Mutating a nanobody against an Alteromonadales glyoxalase

The nanobody covers a surface of beta strands and bordering loops on its target, a glyoxalase from Alteromonadales. Aromatic and aliphatic side chains lie there among polar and charged ones.

Target sequence: MSDKIGEMAWLDLTVDNATEVKDFYQRVIGWQVENVAMGDHNDYVMKSPDSGEAISGICHAKGVNASMPATWLPYFLVKDINDAVANVIELGGELLTEIKQVGKDKHVVIKDPAGAVCSLYQQG

Starting binder: QLQLVESGGGLVQAGGSMRLSCAASGTVSGYTVGWHRQAPGKQRELVAKISNVGTRYDDSVKGRFTISRDNTKNTVYLQMNSLKVEDTAVYYCAAILLGWNSQEYWGQGTQVTVSS

Folding the sequences together gives this model.
């Protein structure tokens, strides 16, 4: 079993008006849209027009996502998220969220010392 | 709403092989797709999963089972070799969107029965 440590696992954006924003990027980049039903609204998977591969997610800032920063978040794969978070804090960064667990996987949003934001992802 | 349909289950003798398929109604790229199983009287357990960043296997199936995916067909496969009676279970396909959305979809399951 091999992990692609350090590679970008995913990319998403969480914003208040995801419907308008997904239309924006559809026009600007040419992504195609697949709806993700969330009950009372849709979130979106954005796909390459050439390959049909999922490129990013565009999500409403609702529920557990209400406090997410409105910026594109790359998800970088780490081996151990607790070790990574300890290093973030030691090296002058900060956590913007708590560690979220989904199944055995874990994610956390961080800010580096320059103020740039990303997500760290641990595959369980 | 993403729909997942499992197929390929059935009866097989111990030591045999079987391939399960999980056909999705939409793209599976961008999701972590996993095979889970539930034996009678036991809790559902993750068997294997695949995503853009790699694969994971439960220790009980390592070296015997292989998960793979074909994004052009929106299908995820579980190749099961060297089957044991203890592999008997209902096998479920599940997909979880990567990232903070975390929307989860499940199939209805396919029975695998391994006879001695």
């Amino acid at each position: 079993m091999s992990d692609k440590i350090g590679e970008m696992a995913w990319l998403d954006l969480t914003v208040d008006n995801a419907t308008e924003v997904k239309d924006f990027y559809q026009r600007v980049i040419g992504w195609q849209v697949e709806n993700v039903a969330m009950g009372d609204h849709n979130d979106y998977v954005m796909k390459s027009p050439d390959s049909g591969e999922a490129i990013s997610g565009i999500c409403h800032a609702k529920g557990v996502n209400a406090s997410m920063p409105a910026t594109w978040l790359p998800y970088f794969l780490v081996k151990d998220i607790n070790d990574a978070v300890a290093n973030v804090i030691e090296l002058g960064g900060e956590l913007l969220t708590e560690i979220k667990q989904v199944g055995k996987d874990k994610h956390v949003v961080i800010k580096d010392p320059a103020g740039a934001v990303c997500s760290l992802y641990q595959q369980g | 709403q993403l729909q997942l349909v499992e197929s390929g289950g059935g009866l097989v003798q111990a030591g045999g092989s079987m391939r399960l398929s999980c056909a999705a109604s939409g793209t599976v790229s961008g999701y972590t797709v996993g095979w889970h199983r539930q034996a009678p009287g036991k809790q559902r357990e993750l068997v294997a999963k695949i995503s853009n960043v790699g694969t994971r296997y439960d220790d009980s199936v390592k070296g015997r089972f292989t998960i793979s995916r074909d994004n052009t067909k929106n299908t995820v496969y579980l190749q099961m070799n060297s089957l044991k009676v203890e592999d008997t279970a209902v096998y479920y396909c599940a997909a979880i969107l990567l990232g903070w959305n975390s929307q989860e979809y499940w199939g209805q399951g396919t029975q695998v029965t391994v006879s001695s």

All structures and outcomes here are computed, and none has been checked by experiment. Residues are numbered sequentially along each chain, not by an antibody scheme. Each step mutates the binder and is compared with the reference, the best design so far.

1. Problem: Ser51, in the binder's CDR2 loop, hydrogen-bonds to target Gln123. What does S51V do? Solution: It is expected to hurt badly. Valine rests against Gln123 but has no hydroxyl to bond with it, and binder Arg56 lets go of target Gly124. Both losses may contribute.

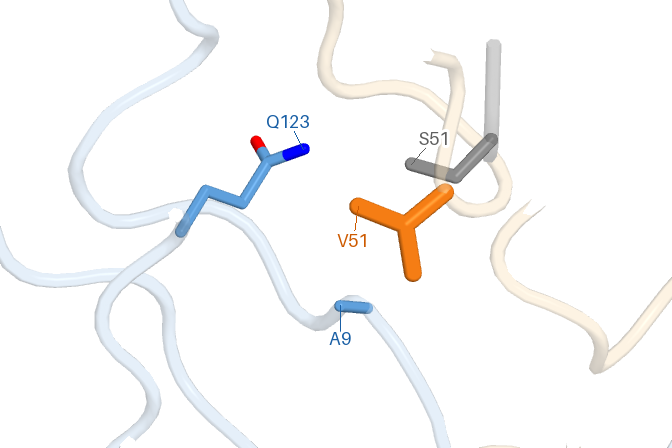
S51V near target Ala9 and Gln123, with the old side chain gray, the new one orange and target residues blue. Dashes in these pictures mark polar contacts in a single prediction; the text counts only contacts that most of the models share.

2. Problem: Gly54 in CDR2 only grazes target Ser2 and Gln123. How does G54S fare? Solution: The mutation is expected to hurt. Serine bonds to target Asp3 and Gln123, but binder Trp100 loses backbone bonds to target Asp12 and Tyr75. The local gain seems to cost a better fit elsewhere.

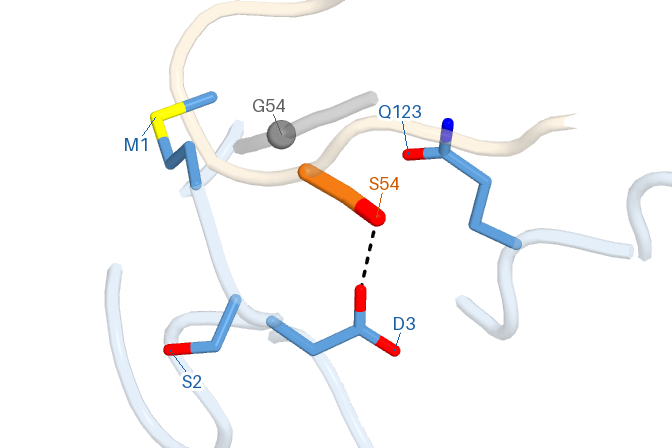
G54S with target Met1, Ser2, Asp3 and Gln123.

3. Problem: What about G54Q, a longer polar side chain at the same lightly touching position? Solution: This too is expected to hurt. Glutamine bonds to target Asp3, while binder Trp100 again loses its bond to target Asp12. Glycine's small size or backbone freedom may suit this loop.

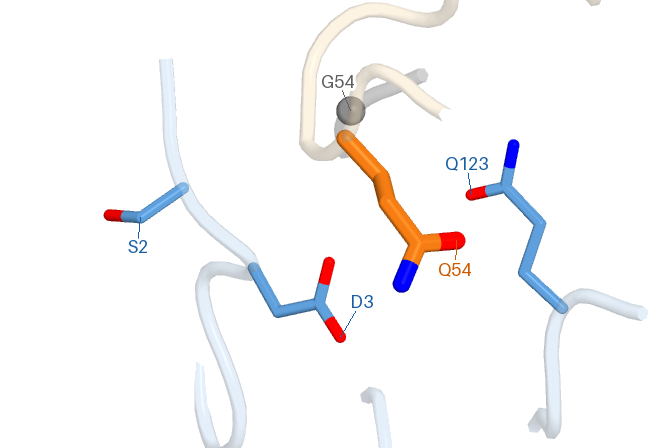
G54Q with target Ser2, Asp3 and Gln123.

4. Problem: Thr32 in CDR1 scarcely reaches target Asp105 and Tyr121. What follows from T32F? Solution: It is expected to help, and it becomes the reference. The ring lies against target Ala9, Tyr121 and Gln123, probably filling space that threonine leaves open. Binder Ser51 loses its bond to Gln123, so that bond alone may not explain step 1.

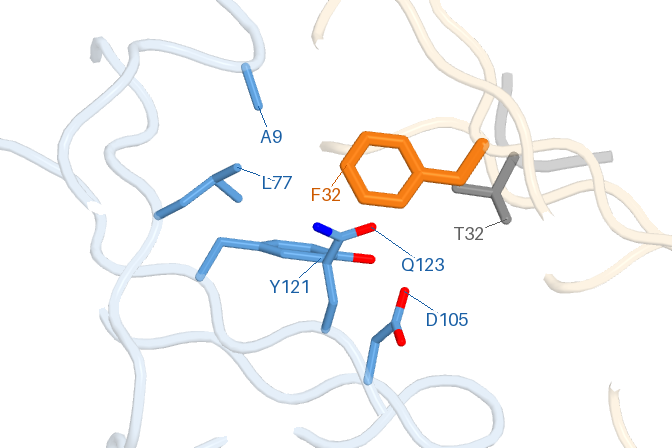
T32F with target Ala9, Tyr121 and Gln123.

5. Problem: Glu104 in CDR3 brushes target Val102 and Gly103. What happens when E104R reverses its charge? Solution: The reversal is expected to hurt greatly. Arginine finds no lasting partner, the binder shifts, and its Phe32 leaves target Ala9. Losing a negative charge near target Lys104 is a possible cause.

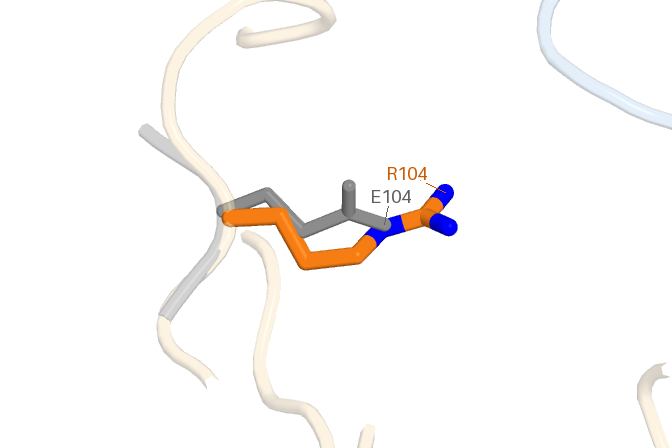
E104R, with the old binder laid onto the new pose and no target residue close enough to draw.

6. Problem: Trp100 in CDR3 contacts target Asn65, Met68, Thr97, Lys100 and His107, and its backbone bonds to target Tyr75 and Lys100. What does W100T do? Solution: Threonine is expected to help and joins T32F in the reference. It hydrogen-bonds to target Asp12 and Thr14, makes backbone bonds to Asp12 and Asn65, and still touches Met68. A small hydroxyl-bearing side chain apparently matches this polar patch better than a bulky ring.

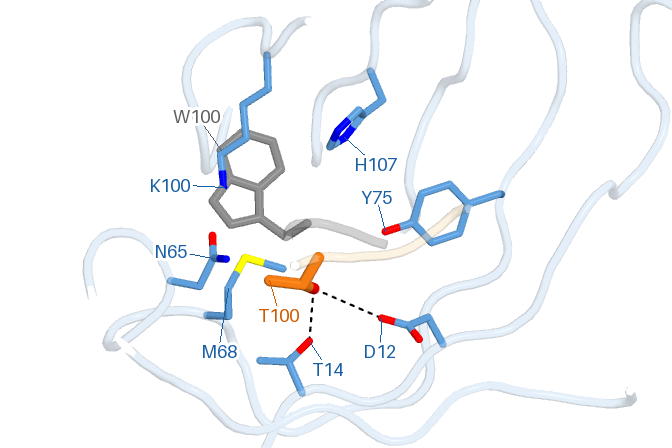
W100T with target Asp12, Thr14, Asn65, Met68 and His107.

7. Problem: Asn52 in CDR2 has no consistent target contact. How does N52V compare? Solution: It is expected to hurt. Valine reaches target Ala9, but binder Ser29 loses its bond to target Glu53 and its packing against Ala54. The disturbance to CDR1 may outweigh the new contact.

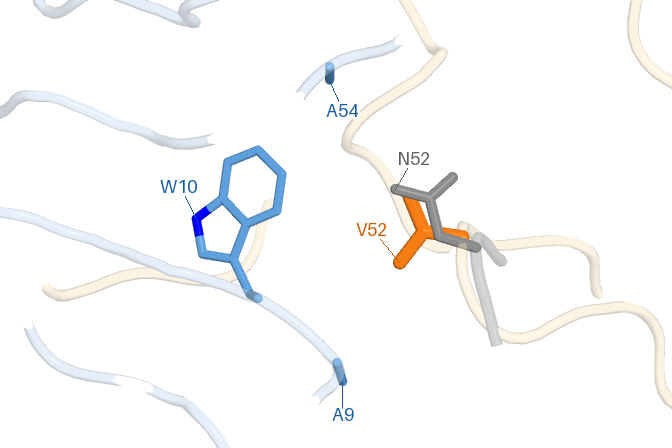
N52V with target Ala9, Trp10 and Ala54.

8. Problem: Ser29 in CDR1 hydrogen-bonds to target Glu53 and the backbone of Ala54. What comes of S29G? Solution: Removing the side chain is expected to hurt. Glycine merely skims Ala54, and binder Asn71 also loses its bond to Glu53. The hydroxyl likely helps hold this target loop.

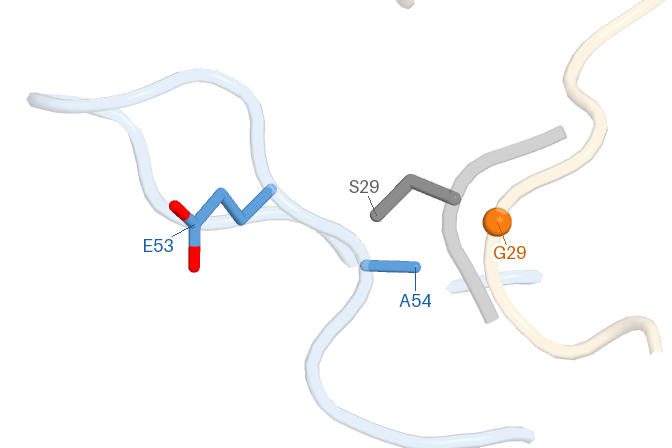
S29G with target Glu53 and Ala54.

9. Problem: Leu98 in CDR3 sits against target Ala9, Trp10, Tyr75 and Tyr121, with a backbone bond to Trp10. What does L98P change? Solution: Little difference is expected, and the reference keeps leucine. Proline retains the backbone bond and the packing with Trp10 and Tyr121, which may be what matters here.

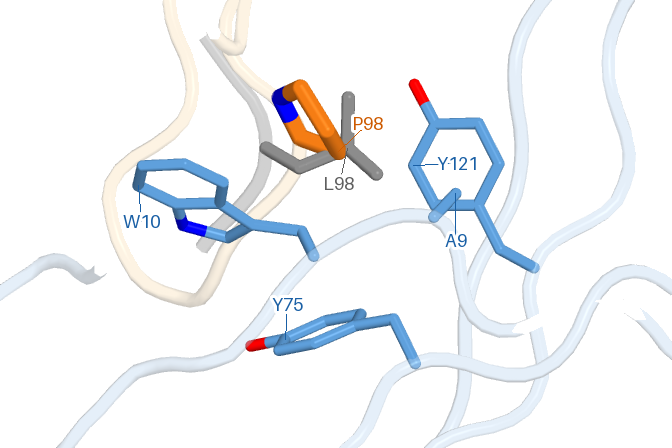
L98P with target Ala9, Trp10, Tyr75 and Tyr121.

10. Problem: Gly26 in CDR1 lightly touches target Glu34. How does G26P fare? Solution: Proline here is expected to hurt. It rests on Glu34, but neighboring binder Thr27 loses its backbone bond to that residue. The rigid ring probably restricts the shape this bond needs.

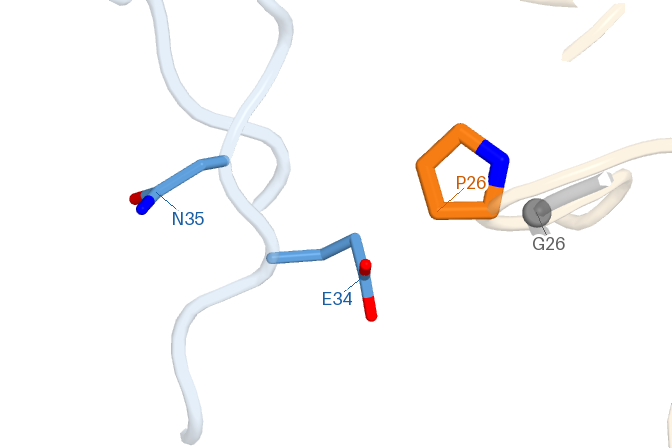
G26P with target Glu34 and Asn35.

11. Problem: Binder Phe32 lies against target Ala9, Tyr121 and Gln123. What is the effect of F32A? Solution: It is expected to hurt. Alanine makes no stable target contact, and the return of binder Ser51's bond to Gln123 does not compensate. This supports ring packing as the source of the gain in step 4.

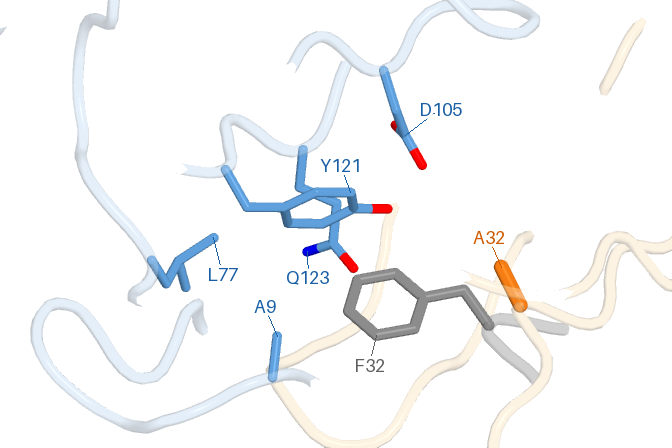
F32A with target Ala9, Tyr121 and Gln123.

12. Problem: Binder Ser29 bonds to target Glu53 and Ala54. What if S29A removes only its hydroxyl? Solution: That is expected to hurt. Alanine still leans on Ala54 but forms neither bond. Together with step 8, this suggests that hydrogen bonding matters here beyond small size.

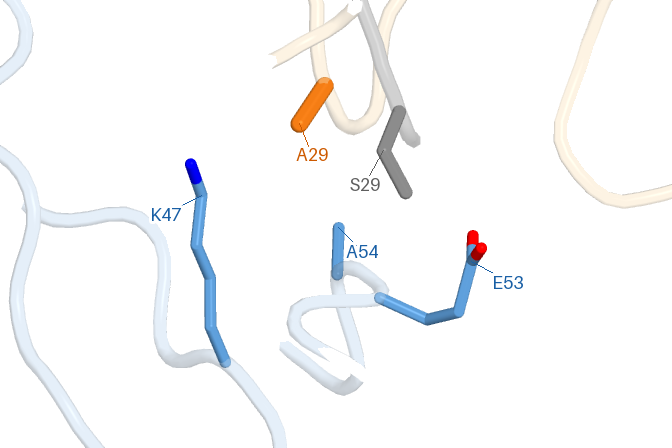
S29A with target Lys47, Glu53 and Ala54.

13. Problem: Binder Glu104 has only glancing contact with target Val102 and Gly103. What does E104H do? Solution: Histidine is expected to hurt severely. It settles against Val102, while binder Arg56 loses its salt bridge to target Asp3. Both replacements at this position remove the negative charge, which may matter, though direct contacts do not explain so large an effect.

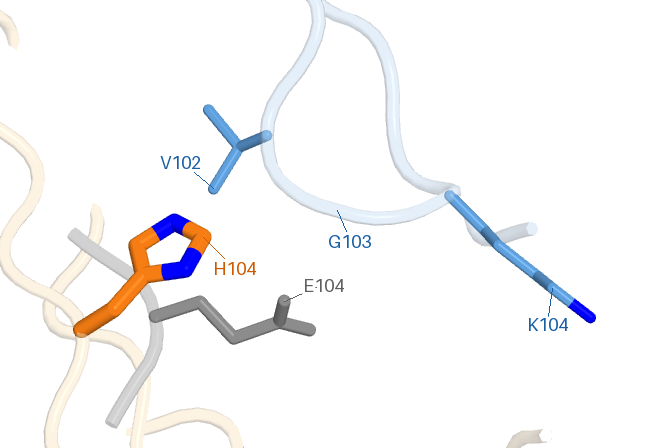
E104H with target Val102, Gly103 and Lys104.

14. Problem: Binder Leu98 touches target Ala9, Trp10, Tyr75 and Tyr121. How does its isomer perform in L98I? Solution: The swap is expected to be about neutral, so leucine stays. Isoleucine keeps those partners and the backbone bond to Trp10. The site seems to accept several nonpolar shapes.

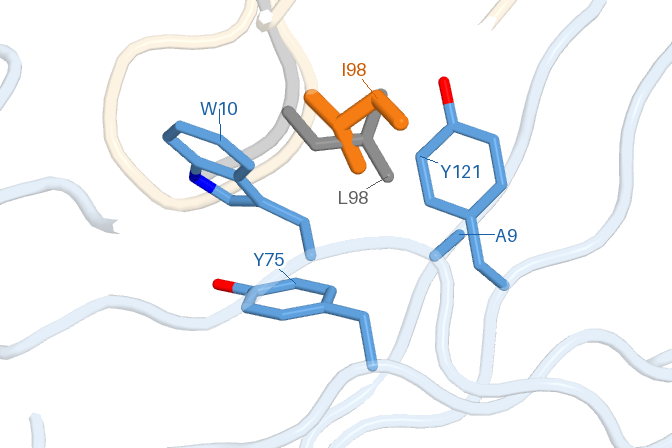
L98I with target Ala9, Trp10, Tyr75 and Tyr121.

15. Problem: Gln103 in CDR3 rests against target Met38. What follows from Q103W? Solution: It is expected to hurt a great deal. Tryptophan leaves Met38 and only grazes target Val102. The ring may not fit where glutamine lies, although the contacts say little about why the cost is so high.

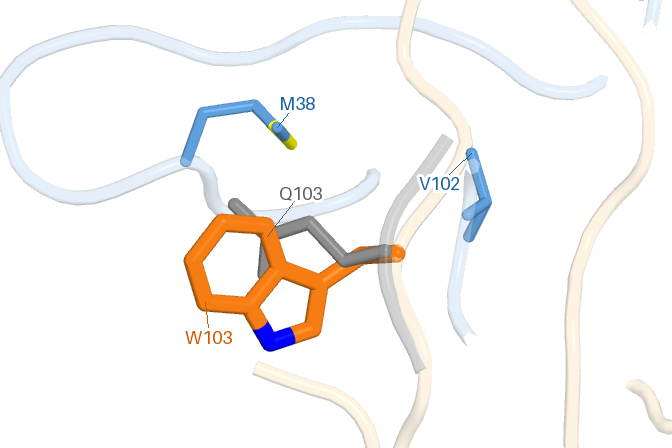
Q103W with target Met38 and Val102.

16. Problem: Asn101 in CDR3 touches target Met38 and bonds to target Asp43, Asn65 and the backbone of His60. How does N101Y compare? Solution: Tyrosine is expected to hurt. It lies against target Asp43 and Cys59 and bonds to the backbone of Tyr44, but gives up the earlier bonds. The compact amide probably suits that polar network better.

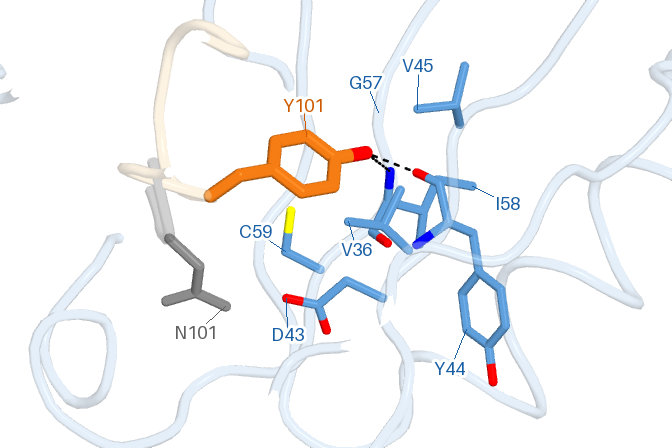
N101Y with target Asp43, Tyr44 and Cys59.

17. Problem: Gly30 in CDR1 makes faint contact with target Trp10 and Ala54. What does G30A do? Solution: The mutation is expected to help and enters the reference. The new methyl group meets target Val45, and binder Thr27 gains bonds to target Glu34 and Lys47, although binder Ser29 loses its bond to target Glu53. Added packing and a resettled loop may both contribute.

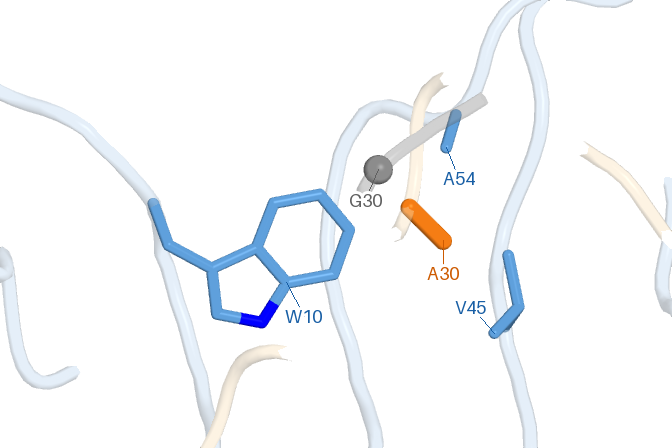
G30A with target Trp10, Val45 and Ala54.

The best design overall is G30A/T32F/W100T. Together these mutations are expected to help greatly relative to the start, and the interface is predicted with confidence.

Final binder: QLQLVESGGGLVQAGGSMRLSCAASGTVSAYFVGWHRQAPGKQRELVAKISNVGTRYDDSVKGRFTISRDNTKNTVYLQMNSLKVEDTAVYYCAAILLGTNSQEYWGQGTQVTVSS

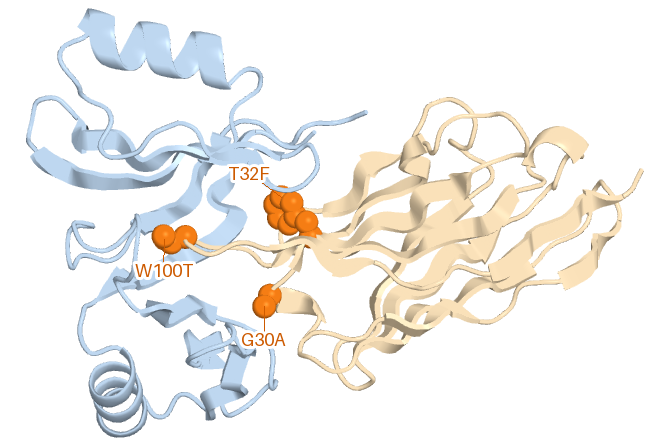
The final complex, with the target pale blue, the binder pale orange and the G30A/T32F/W100T side chains as orange spheres.

The predictions favor nonpolar packing at selected sites on the target's strands: binder Ala30 against target Val45, an aromatic ring at binder position 32 against target Ala9, Tyr121 and Gln123, and leucine, isoleucine or proline at binder position 98 against target Trp10. At polar patches they favor compact hydrogen-bonding side chains. Binder Thr100 pairs with target Asp12 and Thr14, binder Asn101 with target Asp43 and Asn65, and binder Ser29 with the backbone of target Ala54. Binder Lys49 and Arg56, never mutated here, add salt bridges to target Asp105 and Asp3, respectively.

The predictions also favor keeping the binder's Gly26, Asn52 and Gly54, and especially Ser51, Gln103 and Glu104. They argue against bulky rings at binder positions 100, 101 and 103, and against gaining a local contact at the expense of hydrogen bonds in another loop unless the new fit repays the loss.